# Nanobody design against a bacterial DUF465 domain-containing protein

Target, the DUF465 domain-containing protein: MSIRYLAQELYQAERKVEHLEKELAALGTQPAAARVQLEADLLLAKKARQHYKALLDAKKSPPPWRTGFHS

Starting nanobody, numbered sequentially along the chain: QVQLQESGGGLVQAGGSLRLSCAASGNISNIIAMGWYRQAPGKERELVAGILSDGRIFYADSVKGRFTISRDNAKNTVYLQMNSLKPEDTAVYYCAVWQAIISGPFTSEKYWGQGTQVTVSS

Co-folded model of the target and the binder:
């Protein structure tokens, strides 16, 4: 997967987290079914954000043999 | 692929109790949530109780105080203790699992058990 693709997926996951957090903040005393669905969706969106951030960071980081030459 | 094995349904008189179990097996990594839904004839399937991977628990208002969901993480099993049962609790009860699938692309899947009949007689 390209850096561009991973950055796009990370951005979409971050936007989804923000959207769901706003929906949860606005939920008030809504039925438990609506709350559990939003909370589960938020956990999934946070896991997607973590996944794409890790993949993107791995592609942007220099290989260990490049960073270890100076010790 | 997650496989769900439900047990514990049956016929019980009003005021009685039942305990449902649902064991998840197969590829059970990255389970985000487990829960119980029910569907009575002519009605839509509705949430009864859910438990998230971080331990938060949610109940439908109609069962709050009477039903208790719990999870054994070591066994990947979710339980529903149903007390003070009423005829209106009569339904097919379904176990559900939400799983994150992390294999390059990030996706998710929802798995359903076959359902177990709970019948509460007056």
């Amino acid at each position: 997967m390209s850096i561009r693709y991973l950055a796009q997926e990370l951005y979409q996951a971050e936007r989804k987290v923000e959207h769901l957090e706003k929906e949860l903040a606005a939920l008030g005393t809504q039925p438990a079914a609506a709350r559990v669905q939003l909370e589960a969706d938020l956990l999934l969106a946070k896991k997607a954000r973590q996944h794409y951030k890790a993949l993107l960071d791995a592609k942007k980081s220099p290989p260990p043999w490049r960073t270890g030459f100076h010790s | 692929q997650v496989q769900l094995q439900e047990s514990g349904g049956g016929l019980v008189q009003a005021g009685g109790s039942l305990r449902l179990s649902c064991a998840a097996s197969g590829n059970i990594s990255n389970i985000i949530a487990m829960g119980w839904y029910r569907q009575a004839p002519g009605k839509e399937r509705e949430l009864v109780a859910g438990i998230l991977s971080d331990g938060r628990i949610f109940y439908a208002d109609s069962v709050k105080g009477r039903f208790t969901i719990s999870r054994d993480n070591a066994k990947n099993t979710v339980y529903l203790q149903m007390n003070s049962l009423k005829p209106e609790d009569t339904a097919v009860y379904y176990c559900a699992v939400w799983q994150a699938i992390i294999s390059g692309p990030f996706t998710s899947e929802k798995y359903w058990g076959q359902g177990t009949q709970v019948t509460v007689s007056s």

All structures and binding outcomes here were predicted by computer, not measured.

## Round 1: Asp54Ser + Phe58Tyr + Gly104Val + Pro105Thr

In the binder's CDR2, Asp54 grazed target Leu43, and Phe58 rested on target Arg35 and Val36. In CDR3, Gly104 made a backbone hydrogen bond to target His51, and Pro105 brushed target Met1 and Tyr52. The variant underperformed in silico, so the starting design remained the incumbent.

Tyr58 added a hydrogen bond to target Glu39, but CDR3 lost its backbone bonds from position 104 to target His51 and from Phe106 to target Tyr52. Those losses may have outweighed the gain, though no single swap could be blamed.

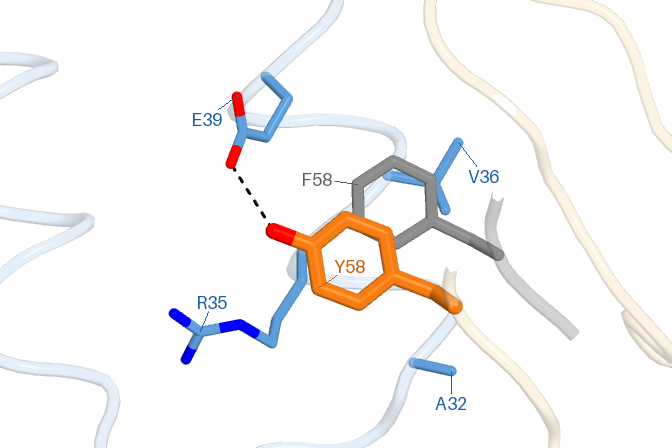
Phe58Tyr, with the old side chain in gray, the new one in orange, and target Ala32, Arg35, Val36 and Glu39 in blue. These views use one predicted model apiece and draw its polar contacts as dashes; only those that persist from model to model count as bonds in the text.

## Round 2: Tyr59Phe

Tyr59 of CDR2 made only glancing contact with target Ala32. Removing its hydroxyl was predicted to be tolerated, without benefit, and the incumbent stayed. Phe59 was equally peripheral, suggesting that the hydroxyl mattered little to the interface.

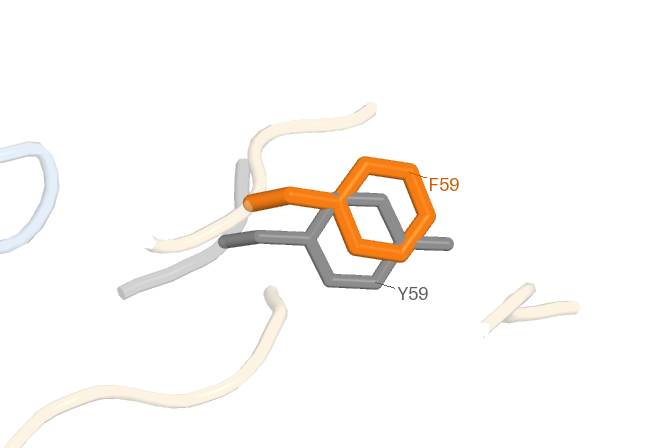
Tyr59Phe, with no target residue near enough to be drawn.

## Round 3: Ser53Phe

Ser53 of CDR2 lay just within reach of target Leu43. Phenylalanine here was expected to hurt and was dropped.

The ring made no better contact with that leucine, while the backbone hydrogen bond to target Tyr52 moved from binder Phe106 to Gly104. The added bulk may have shifted how the nanobody sat.

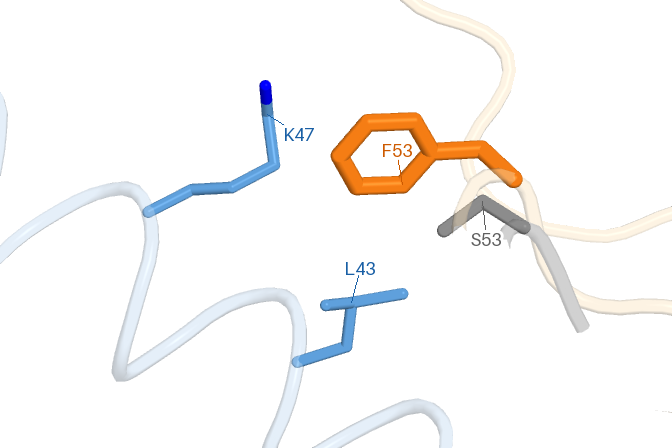
Ser53Phe beside target Leu43 and Lys47.

## Round 4: Ser53Tyr

The same serine, at the edge of target Leu43, became tyrosine. This swap was predicted to destabilize the complex.

Tyr53 did settle against the leucine, but binder Ile32 lost target Leu44 and Lys47, and binder Arg56 no longer lay against target Glu39. Both aromatic swaps suggested that a large ring at 53 disturbed contacts elsewhere.

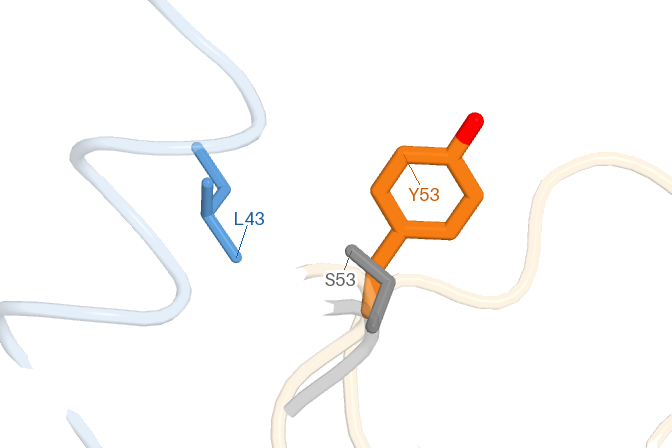
Ser53Tyr next to target Leu43.

## Round 5: Ser108Phe

Ser108 of CDR3 sat against target Leu44. The phenylalanine variant was expected to be a weaker binder than the incumbent.

Phe108 touched the same leucine, but binder Ile32 lost its contact there, and binder Phe106 lost its backbone bond to target Tyr52. The ring probably competed for a surface that was already covered.

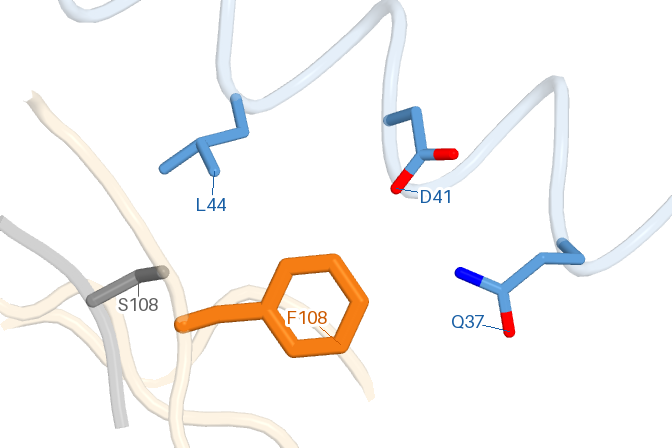
Ser108Phe with target Gln37, Asp41 and Leu44.

## Round 6: Phe106Asn

Phe106 of CDR3 lay among target Leu44, Lys47, Ala48, His51 and Tyr52, with its backbone bonded to that tyrosine. Asparagine was predicted to be severely damaging.

The variant could not be placed reliably on the target, so its contacts were unknown. A small polar amide was probably a poor match for this largely nonpolar stretch of helix.

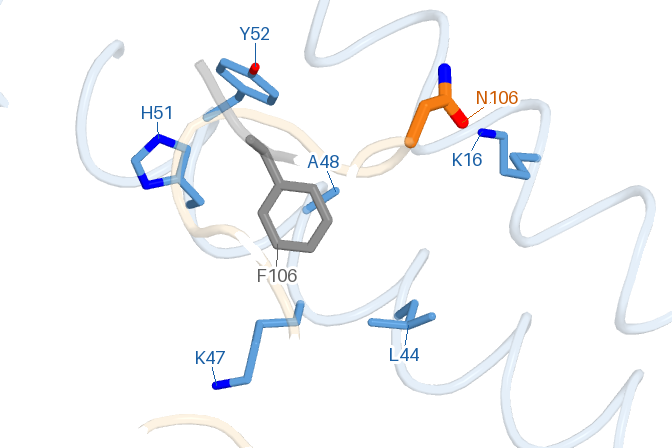
Phe106Asn laid onto the earlier design's pose, with target Lys16, Leu44, Lys47, Ala48, His51 and Tyr52.

## Round 7: Ser103Gly + Phe106Val

In CDR3, Ser103 had no lasting target contact, while Phe106 covered the target helix from Leu44 to Tyr52. The pair outperformed the incumbent in silico, and both swaps were carried forward.

Gly103 made a backbone hydrogen bond to target His51. Val106 kept target Ala48, His51 and Tyr52, along with the backbone bond to the tyrosine. Glycine's flexibility may have let the loop approach the helix while valine preserved nonpolar contact, but neither swap was tested alone.

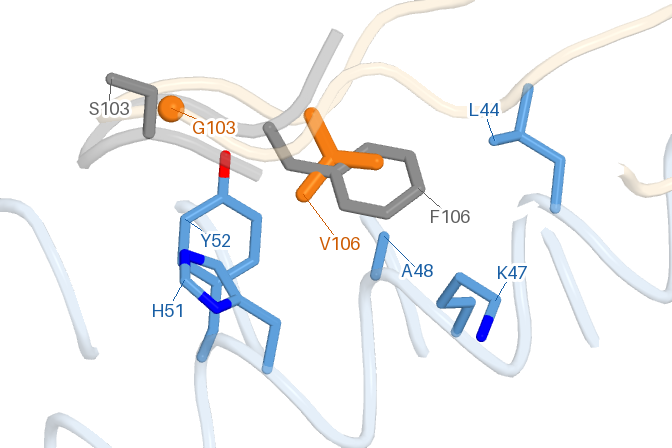
Phe106Val and Ser103Gly against target Leu44, Lys47, Ala48, His51 and Tyr52.

## Round 8: Ala33Leu

The binder's Ala33, in CDR1, made no consistent contact with the target. Leucine was predicted to be advantageous and joined the incumbent.

Leu33 reached target Val36 without costing any other contact. The longer hydrophobic side chain likely filled a gap that alanine had left open.

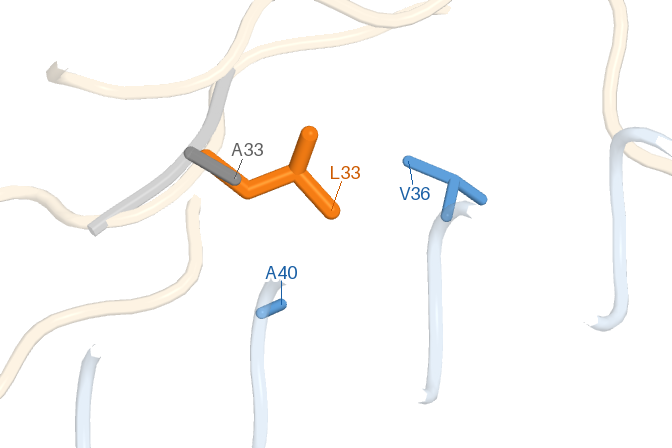
Ala33Leu facing target Val36 and Ala40.

## Round 9: Gly104Val + Pro105Arg

Binder Gly104 held its backbone bond to target His51, and Pro105 skimmed target Met1, Tyr5 and Tyr52. The double swap performed about like the incumbent in silico and was not kept.

Val104 gave up the bond and met target Met1, while Arg105 formed a salt bridge with target Glu9. The gains and the loss may have roughly cancelled.

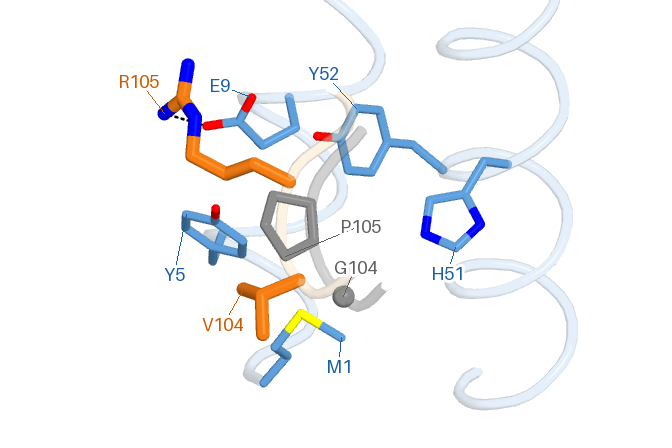
Gly104Val and Pro105Arg with target Met1, Tyr5, Glu9, His51 and Tyr52.

## Round 10: Gly104Val

Binder Gly104, bonded through its backbone to target His51, was next swapped alone. Valine was expected neither to help nor to hurt, and the incumbent stood.

Val104 leaned on target Met1 and Tyr5, and binder Ile102 picked up target Lys47. Nonpolar contact apparently made up for the missing hydrogen bond.

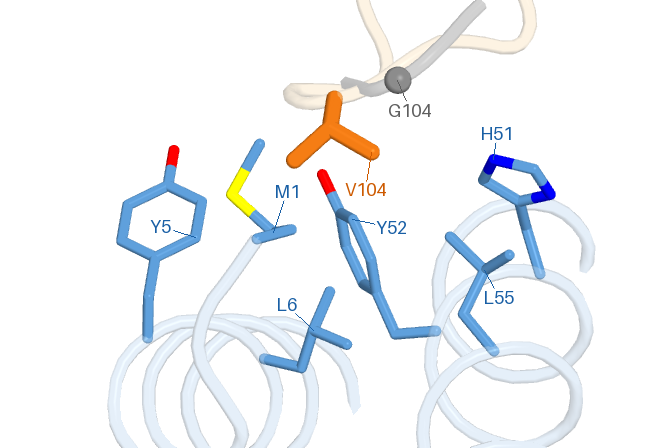
Gly104Val among target Met1, Tyr5, Leu6, His51, Tyr52 and Leu55.

## Round 11: Asn30Asp + Ile32Gln + Ser53Tyr + Ser108Tyr

In CDR1, Asn30 grazed target Lys47, and Ile32 covered target Ala40, Leu43 and Leu44. Binder Ser53 brushed target Leu43, and Ser108 rested on target Leu44. The combination was predicted to destabilize the complex substantially.

Asp30 and Tyr53 stayed marginal, and Tyr108 added hydrogen bonds to target Gln37 and Asp41. Gln32 touched target Leu43 and Lys47 but left Ala40 and Leu44, and binder Leu33 lost target Val36. Eroding CDR1's hydrophobic contact was a plausible cause, although Ser53Tyr had also underperformed alone.

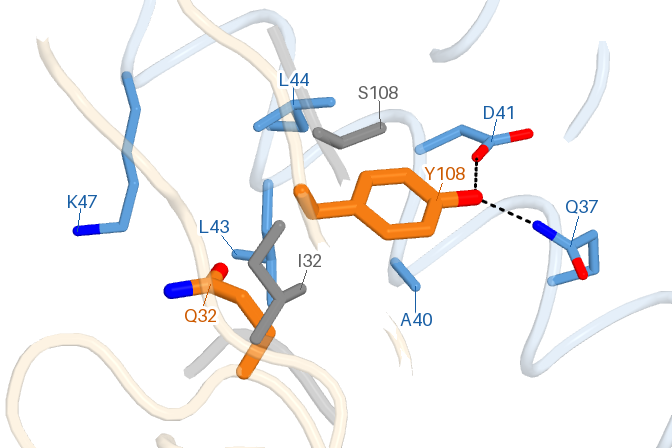
Ile32Gln and Ser108Tyr with target Gln37, Ala40, Asp41, Leu43, Leu44 and Lys47.

## Round 12: Ile32Val + Arg56Ile + Gly104Asn + Pro105Gly

Binder Ile32 lay on target Ala40, Leu43 and Leu44, and Arg56 of CDR2 formed a salt bridge with target Glu39. In CDR3, Gly104 bonded to target His51, and Pro105 lightly touched target Met1, Tyr5 and Tyr52. This variant was expected to be a much weaker binder.

Val32 kept isoleucine's partners, but the salt bridge and the bond from position 104 disappeared. Asn104 and Gly105 only grazed target Tyr52. Lost charge pairing and a floppier CDR3 could both have contributed.

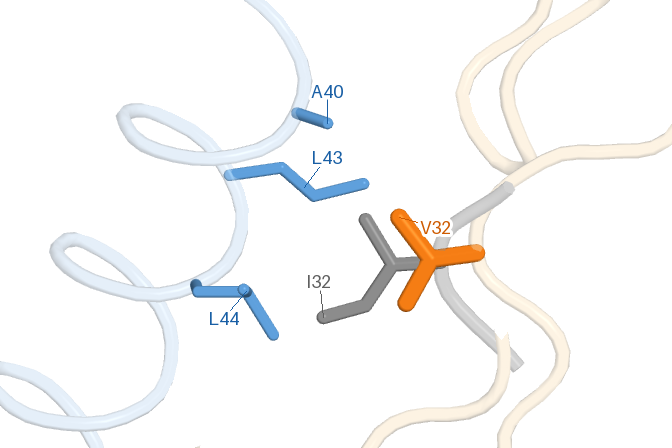
Ile32Val against target Ala40, Leu43 and Leu44.

## Round 13: Phe58Leu + Gly104Val

Binder Phe58 sat on target Arg35 and Val36, and Gly104 bonded to target His51. The swaps were predicted to be tolerated but did not displace the incumbent.

Leu58 kept the same partners, and Val104 again met target Met1 and Tyr5. Since Gly104Val alone had been neutral, position 58 appeared not to need an aromatic ring.

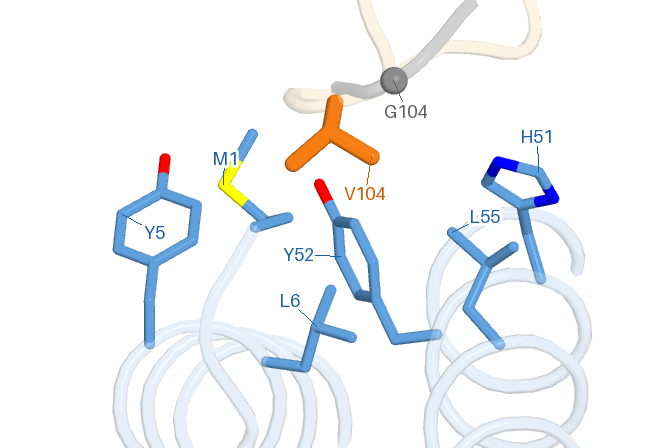
Gly104Val near target Met1, Tyr5, Leu6, His51, Tyr52 and Leu55.

## Round 14: Asp54Asn + Phe58Leu + Trp98Arg + Gly104Val

In CDR2, Asp54 skimmed target Leu43, and Phe58 lay on target Arg35 and Val36. In CDR3, Trp98 rested on target Ala40, and Gly104 bonded to target His51. Together the swaps were predicted to stabilize the complex, and all four entered the incumbent.

Arg98 kept target Ala40 while adding a salt bridge to Asp41 and a hydrogen bond to Gln37 on the same helix. The binder's framework Tyr37 also bonded to that glutamine. Asn54 settled onto target Leu43, Leu58 added target Ala32, and Val104 met target Met1, Tyr5 and Tyr52. The swaps at 58 and 104 had been neutral together, so the gain probably involved Trp98Arg, Asp54Asn or both.

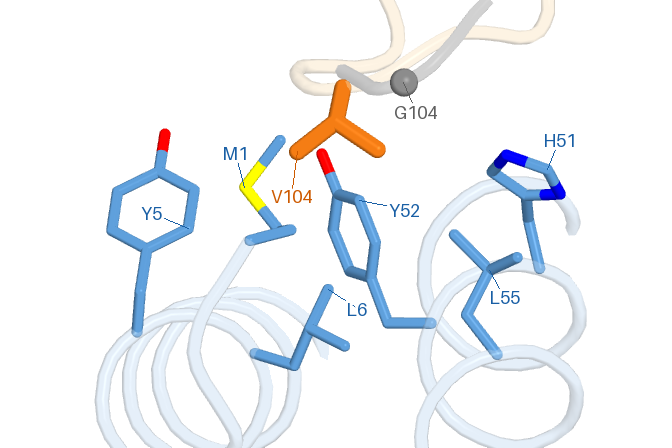
Gly104Val shown with target Met1, Tyr5, Leu6, His51, Tyr52 and Leu55.

## Round 15: Leu52Lys + Leu58Tyr + Gly103Lys + Val104Met

In CDR2, Leu52 spanned target Val36, Glu39, Ala40 and Leu43, and Leu58 covered target Ala32, Arg35 and Val36. Binder Gly103 bonded to target His51, and Val104 touched target Met1, Tyr5 and Tyr52. The variant underperformed in silico and was set aside.

Lys52 gained a salt bridge to target Glu39 but left Val36 and Ala40, and Lys103 lost the backbone bond. Tyr58 traded target Arg35 for target Ala33, while Met104 reached further, to target Leu6, Glu9 and Leu55. The added contacts seemingly could not repay the losses at 52 and 103.

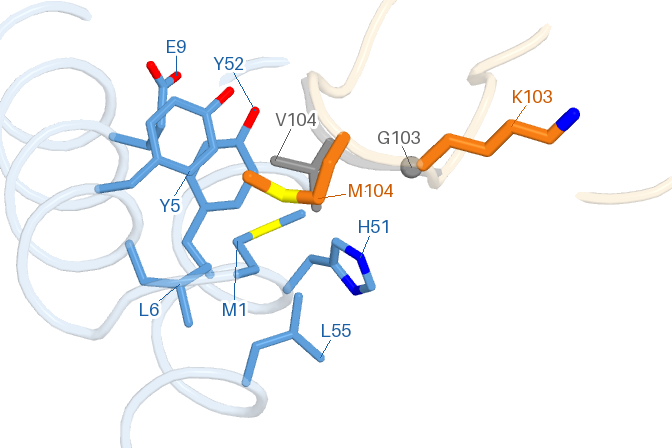
Val104Met and Gly103Lys with target Met1, Tyr5, Leu6, Glu9, His51, Tyr52 and Leu55.

## Round 16: Leu33Ile + Leu52Ile + Leu58Arg + Arg98Glu

The three binder leucines surrounded target Val36, with Leu33 and Leu52 also on target Ala40. Binder Arg98 engaged target Gln37, Ala40 and Asp41. The set was predicted to be damaging, and the incumbent stayed.

Glu98 put a negative charge beside target Asp41. Arg58 paired with target Glu39 but sat near the positive target Arg35, and both isoleucines lost target Ala40. Charge repulsion and a poorer fit of the β-branched side chains were likely contributors.

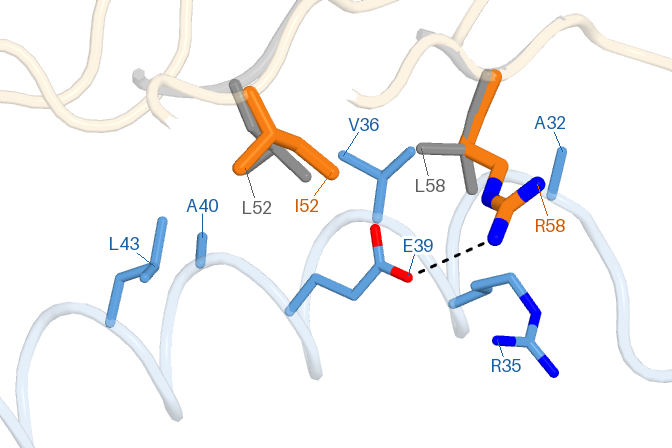
Leu58Arg and Leu52Ile with target Ala32, Arg35, Val36, Glu39, Ala40 and Leu43.

## Ala33Leu + Asp54Asn + Phe58Leu + Trp98Arg + Ser103Gly + Gly104Val + Phe106Val

The best design came from round 14 and included the swaps from rounds 7 and 8. Its interface was modelled with confidence, and it was expected to be a far stronger binder than the starting nanobody.

Its sequence: QVQLQESGGGLVQAGGSLRLSCAASGNISNIILMGWYRQAPGKERELVAGILSNGRILYADSVKGRFTISRDNAKNTVYLQMNSLKPEDTAVYYCAVRQAIIGVPVTSEKYWGQGTQVTVSS

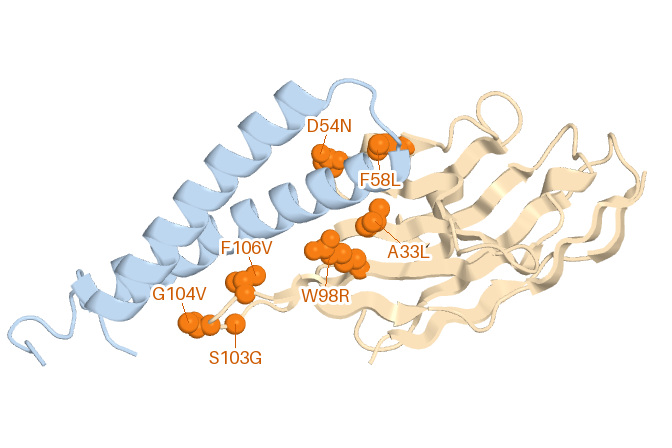
The whole final complex, with the target in pale blue, the binder in pale orange and the side chains that differ from the start as orange spheres.

## What the predictions favored

The predictions favored hydrophobic cover for the target's helical face around Val36, Ala40, Leu43 and Leu44. Binder Ile32, Leu33, Leu47 and Leu52 supplied it, along with leucine or phenylalanine at 58. Complementary charges flanked that surface, with binder Arg56 at target Glu39 and binder Arg98 at target Asp41 and Gln37, although neither arginine was tested alone.

In CDR3, the preferred arrangement combined Gly103 with a nonpolar residue at 106, their backbones bonded to target His51 and Tyr52, respectively. Binder Ile102 also lay against that histidine, and position 104 accepted glycine or valine.

The predictions argued against aromatic bulk at binder positions 53 and 108 and against polar asparagine at 106. Less directly, combined swaps warned against polar residues at 32 or 52, losing Arg56 or Gly103, and placing like charges beside target Arg35 or Asp41. New hydrogen bonds or salt bridges did not rescue variants that gave up hydrophobic contact at the center of the interface.